The target is the CpsB/CapC family capsule biosynthesis tyrosine phosphatase from Priestia megaterium.

Target sequence: MSEPECHPYFLEHKNALYKFVKKGAIVQLSSDSIIGKNGKPAKKAAMQFIERNLAHVIASGASLDNYKQHSLRQAYDVITKEKGAETAQLLMQNAEATFNGQGIQILPPERIKKTKFLGIF

Starting minibinder sequence: HPPPTTRRVRARHEGRDVLFVFTFDPATKQLGVVIYIRDPGEPEPVELVRLLYFADDPDAKRREVISIILNQ

The predicted pose of the binder on its target:
Amino acid sequence: MSEPECHPYFLEHKNALYKFVKKGAIVQLSSDSIIGKNGKPAKKAAMQFIERNLAHVIASGASLDNYKQHSLRQAYDVITKEKGAETAQLLMQNAEATFNGQGIQILPPERIKKTKFLGIF
Amino acid sequence: HPPPTTRRVRARHEGRDVLFVFTFDPATKQLGVVIYIRDPGEPEPVELVRLLYFADDPDAKRREVISIILNQ
């Protein structure tokens, strides 16, 4: 299962994902990360990737079952609530287009800023 | 009509074993990339990321992907 938001490498090197996307990569996130099942650090990273246009497709995994379909719906609901309906719609459209072998809309990616400056406030 | 091809490239970076698995479909020009990393002392690698590219020149794109990881 591809979960870049969960691996320590991407938590340590967040701008590596930016470099892939800047060079044309389409990046998939796990629905479980968005709904919080992979823990708070993974959810925070996933939502940062979405905010910075560093993730383009949400997937629930390889196997099909009712739980997987349910978690995907839950993930889009979380994105709608926290990032807005337009963001959720774009990610749904991207998943459909990618499944059908079609191109997707790539918004300009942004780097993730370091947060160490916020420790004083 | 040519079938998709798979290439595997192994490397080391910052003490980790890295495996790149590239699958290119010439019919769609899609280059799928799976990157695995094995941390020191771990028995099994884990999947780090899945990327999809549309690539007219898959050899050049494969080299670019490898370079991004190895230059971190």

All structures and binding outcomes here are computed predictions, with no measurements behind them.

If the starting binder acquires L to I at position 52 and Y to F at position 53, which way does binding move? Upward, by prediction, and this design becomes the baseline. On the binder's fourth strand, I52 keeps the backbone hydrogen bond to target I26 and also reaches target T98, while F53 rests against target G24 and A25 as the tyrosine does. Isoleucine's preference for strands may help, though neither substitution is tested alone.

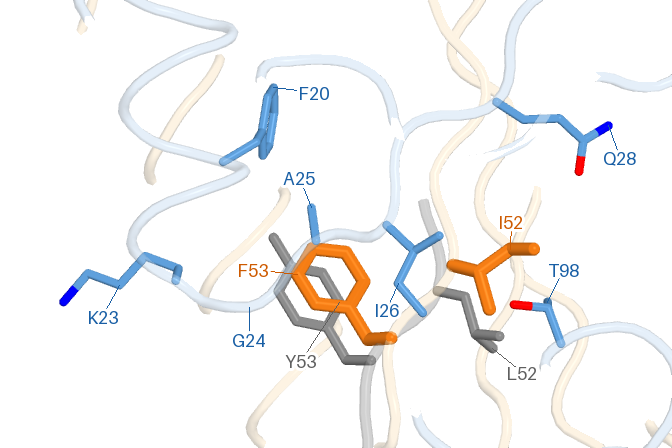
L to I at position 52 and Y to F at position 53 near target G24, A25, I26 and T98, with old side chains gray, new ones orange and target residues blue. Dashes in these pictures mark polar contacts in a single prediction; a bond that most other predictions lack is treated as absent in the text.

True or false: R to S at position 50 with L to V at position 51 would cost some binding. True, and the predicted loss is large. Binder position 50 loses its backbone hydrogen bond to target Q28, and the shorter V51 still meets target A25 and V27 but misses F20. The pair probably weakens both strand pairing and hydrophobic packing.

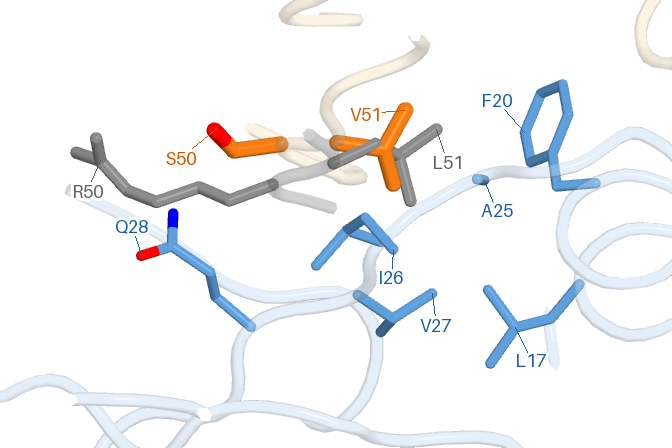
R to S at position 50 and L to V at position 51, with target F20, A25, V27 and Q28.

How do I to W at position 68 and I to Y at position 69 change affinity? They are predicted to lower it sharply. In the baseline, these isoleucines in the binder's helix lie against target Y9, F20 and K23. The larger rings may crowd that patch, but the design cannot be placed reliably, so its contacts are unknown.

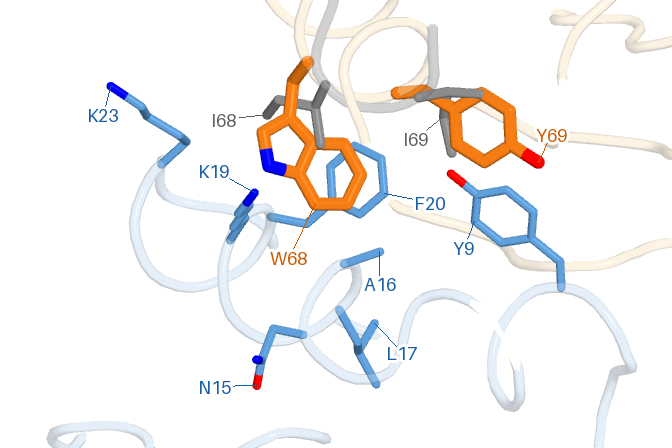
I to W at position 68 and I to Y at position 69, overlaid on the baseline pose near target Y9, F20 and K23.

Suppose someone swaps in V to F at position 65 and Q to N at position 72. Is that an upgrade? No, it is a large predicted downgrade. Binder F65 extends the valine's contact with target F20 to K23 and A25, but N72 leaves target H13 and A16 and only grazes K19. Hydrogen bonds from binder E14 and Q30 also disappear, and these losses may outweigh the added packing.

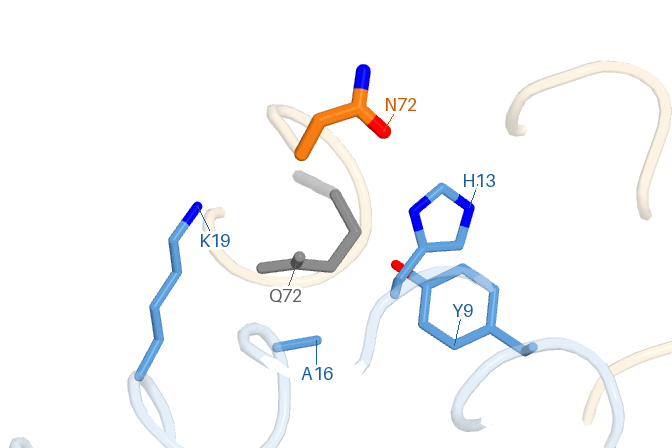
Q to N at position 72, with target H13, A16 and K19.

Should E to V at position 64 and I to L at position 68 go into an affinity-maturation round? No, they are predicted to undermine binding badly. In the baseline helix, E64 forms a salt bridge with target K23, and I68 touches target F20 and K23. Valine cannot supply that charge, though without a dependable model of the complex the cause stays uncertain.

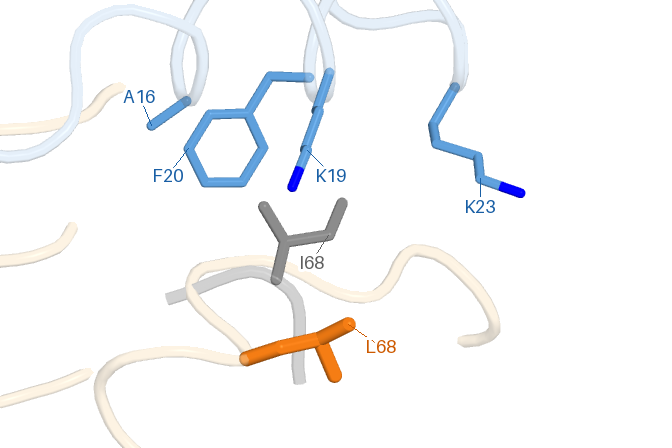
I to L at position 68, overlaid on the baseline pose near target K19, F20 and K23.

Where would binding go if the baseline took on I to P at position 68 and Q to N at position 72? Steeply downward, by prediction. Binder P68 keeps target F20 but loses K23, and N72 gives up target H13 and A16 without finding a steady partner. Proline lacks the backbone NH that a helix uses, so it may also distort this end of the binder.

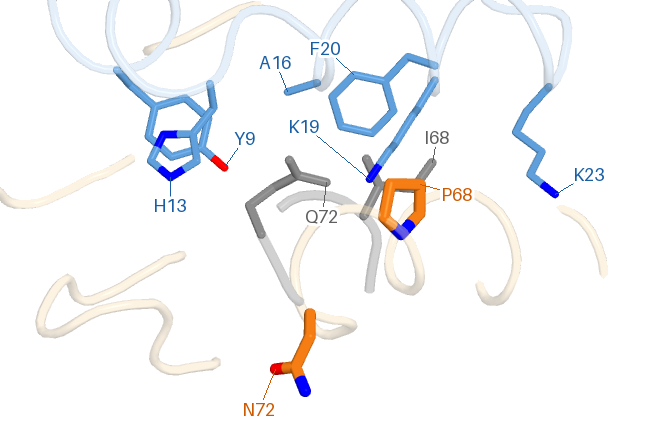
I to P at position 68 and Q to N at position 72, with target H13, A16, F20 and K23.

True or false: I to L at position 52 with Q to S at position 72 would weaken binding. True, predicted binding falls. Binder L52 keeps its backbone bond to target I26 but loses T98, while S72 trades target H13 and A16 for a hydrogen bond to Y9. The backbone bond between binder R50 and target Q28 also goes, suggesting looser strand pairing.

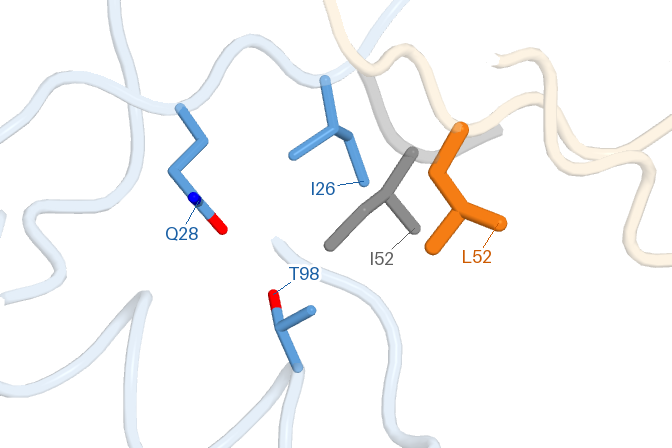
I to L at position 52, with target I26, Q28 and T98.

What do F to N at position 53 and I to W at position 69 do to affinity? They are expected to reduce it greatly. The baseline's F53 covers target G24 and A25, and its I69 sits against target Y9 and F20. Asparagine offers less nonpolar surface and tryptophan may be too bulky, but no trustworthy arrangement emerges to check either idea.

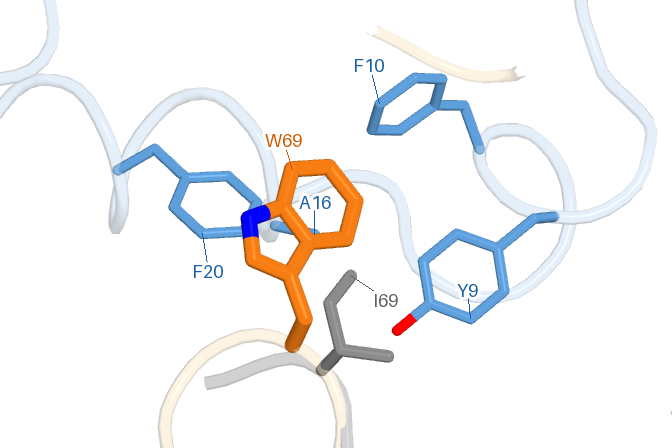
I to W at position 69, overlaid on the baseline pose near target Y9, F10 and F20.

Would swapping in E to L at position 14 and Q to F at position 72 be an upgrade? No, it is a predicted downgrade. Binder L14 removes a negative charge near target E12 but forfeits a hydrogen bond to target H13. Binder F72 also leaves that histidine, spreading over target E12, N15, A16 and K19. Loss of the salt bridge between binder R16 and target E12 may contribute.

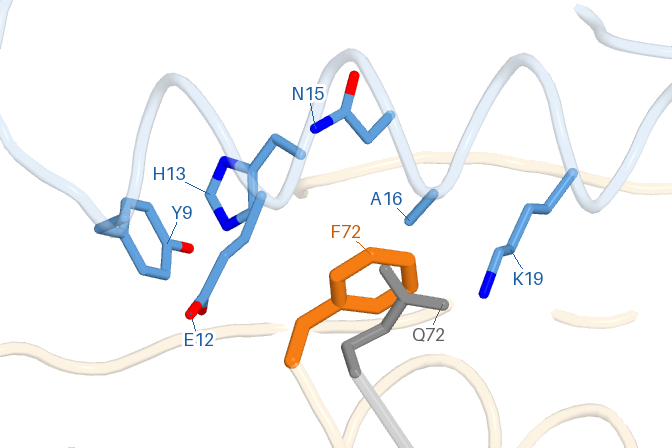
Q to F at position 72, with target E12, N15, A16 and K19.

Do F to L at position 53 and Q to V at position 72 belong in affinity maturation? No, modelled binding suffers heavily. Binder position 53 shifts from target G24 and A25 to K23, and V72 has no lasting contact in place of target H13 and A16. Binder K61 now sits near the like charge of target K23, which may add repulsion.

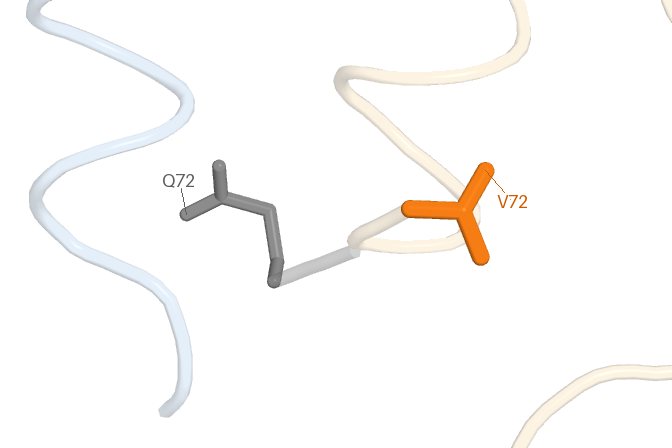
Q to V at position 72, with the old binder overlaid on the new pose and no target residue near enough to draw.

If the baseline acquires V to L at position 49 and I to T at position 69, which way does binding move? Far downward, according to the prediction. The baseline's V49 touches target F10, and its I69 touches target Y9 and F20. The new design's placement is uncertain, but a small, polar threonine plausibly suits this aromatic patch poorly.

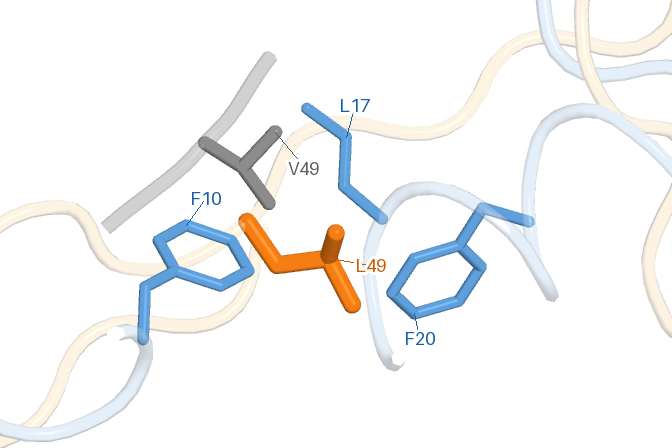
V to L at position 49, overlaid on the baseline pose near target F10, L17 and F20.

True or false: E to Q at position 14 with L to M at position 51 would cost some binding. False, predicted binding is about the same, and the baseline stays. Binder M51 preserves the leucine's contacts with target F20, A25 and V27, as a flexible hydrophobic chain can. Binder Q14 loses the hydrogen bond to target H13 but also the like charge near target E12, effects that may cancel.

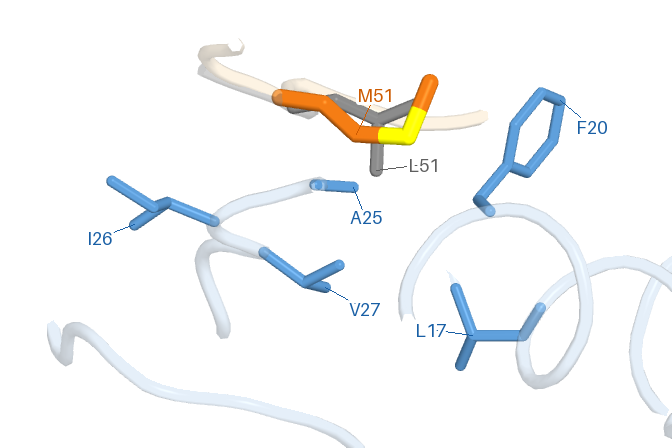
L to M at position 51, with target F20, A25 and V27.

How do E to S at position 14 and I to Y at position 52 change affinity? They lower it in the prediction. Binder S14 loses the hydrogen bond to target H13, while Y52 keeps its backbone pairing with target I26 but leaves T98. Binder T28, Q30 and I35 lose contacts too, hinting at a wider shift.

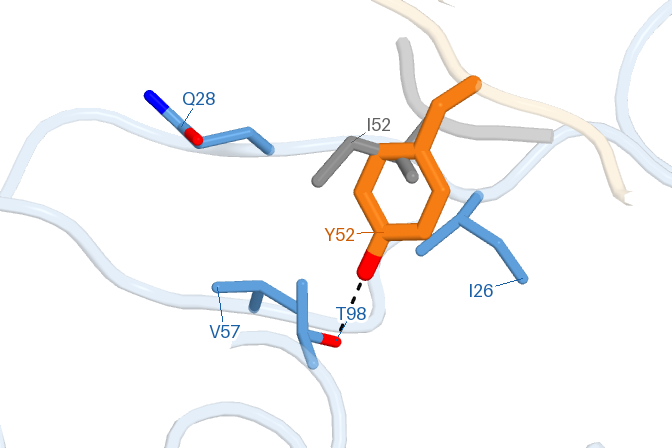
I to Y at position 52, with target I26, Q28 and T98.

Suppose Q to Y at position 30 and Q to D at position 72 are swapped in. Is that an upgrade? No, the computed downgrade is large. On the binder's third strand, Y30 loses the glutamine's hydrogen bond to the backbone of target T98 and merely brushes Q102. Binder D72 replaces packing against target H13 and A16 with a backbone hydrogen bond to that histidine and a salt bridge to target K19, which apparently do not compensate.

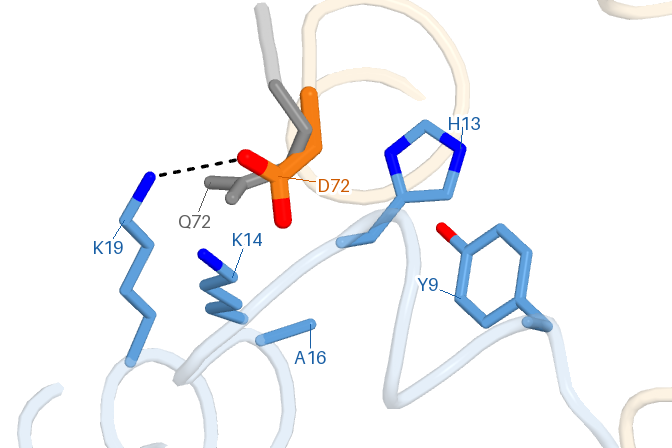
Q to D at position 72, with target H13, A16 and K19.

Should V to L at position 49 and I to F at position 69 go into affinity maturation? Yes, they boost predicted binding, and this design becomes the baseline. Binder L49 now reaches target F20 as well as F10, while F69 keeps the contacts with target Y9 and F20, including its backbone hydrogen bond to Y9. Binder R16 and D39 also pick up target H7. The earlier L49 design differs only in having threonine at 69, so phenylalanine is clearly preferred there, probably because it fills the aromatic patch better.

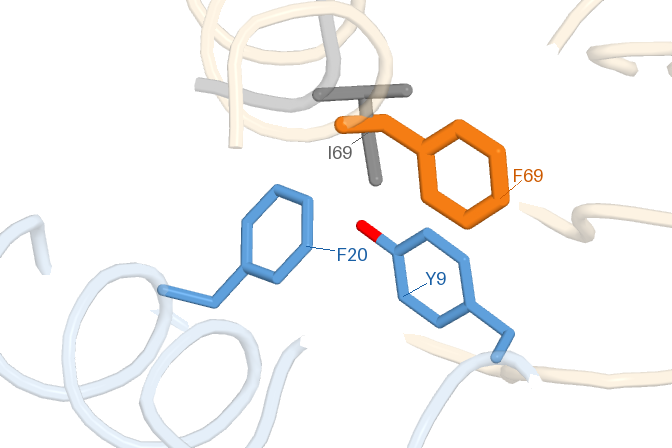
I to F at position 69, with target Y9 and F20.

Where would binding go if this baseline took on E to I at position 14 and F to V at position 69? Sharply downward, by prediction. Binder V69 retains target F20 but loses Y9, perhaps for lack of reach. Binder I14 gives up the hydrogen bond to target H13 and only skims target Y9, while binder R16 loses target H7 and E12.

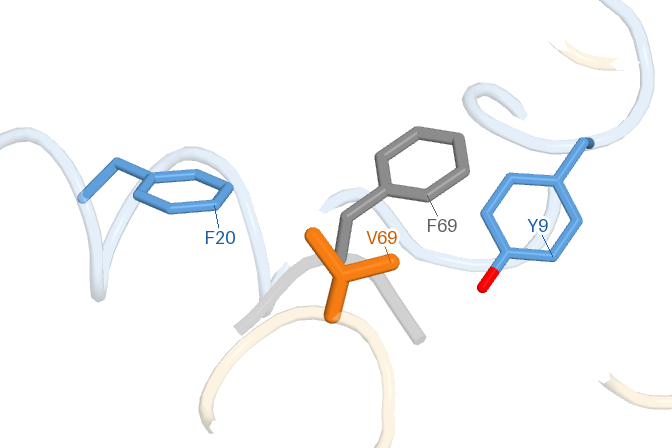
F to V at position 69, with target Y9 and F20.

True or false: L to I at position 49 with L to W at position 51 would weaken binding. True, and by a wide predicted margin. The baseline's leucines share target F20, with L49 also touching target F10 and L51 touching target V27. Altered branching or tryptophan's bulk could spoil that fit, but the complex is too uncertain to tell.

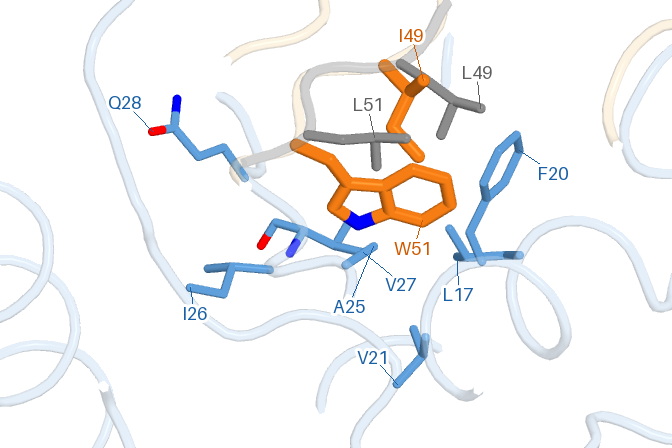
L to I at position 49 and L to W at position 51, overlaid on the baseline pose near target L17, F20 and V27.

What do R to E at position 16 and V to R at position 46 do to affinity? They are predicted to lower it. Binder E16 loses the arginine's contact with target H7 and its salt bridge to target E12, a plausible cost of reversing the charge. Binder position 46 stays peripheral, exchanging faint contact with target S2 and H7 for faint contact with Y9.

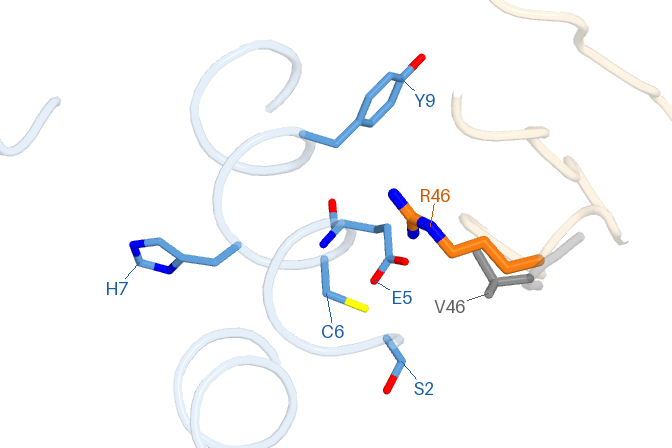
V to R at position 46, with target S2, H7 and Y9.

The best design overall carries V to L at position 49, L to I at position 52, Y to F at position 53 and I to F at position 69. It is predicted to bind far better than the start, with a confidently modelled interface.

Final sequence: HPPPTTRRVRARHEGRDVLFVFTFDPATKQLGVVIYIRDPGEPEPVELLRLIFFADDPDAKRREVISIFLNQ

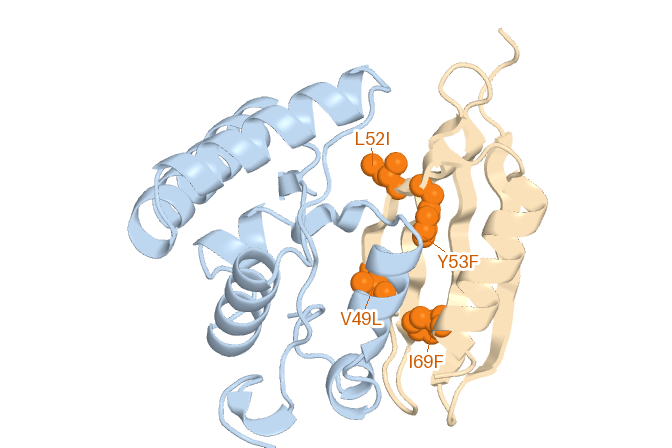
The final complex, with the target pale blue, the binder pale orange and the side chains that differ from the start as orange spheres.

What does this target want from a binder? The predictions favor a strand that pairs through binder R50 and I52 with the backbone of target Q28 and I26, followed by binder F53 over target G24 and A25. They also favor hydrophobic side chains around target Y9, F10 and F20: leucine at binder position 49, leucine or methionine at 51, valine at 65, isoleucine at 68 and phenylalanine at 69. At the polar rim, they favor keeping binder R16 by target E12, binder E64 by target K23, binder Q30 by target T98, and binder Q72 by target H13 and A16.

The predictions disfavor designs with valine or tryptophan at binder position 51, threonine, valine, tyrosine or tryptophan at 69, proline in the helix, a reversed charge at 16, or any tested replacement for Q72. Because the substitutions come in pairs, most of these single-position preferences remain inferences.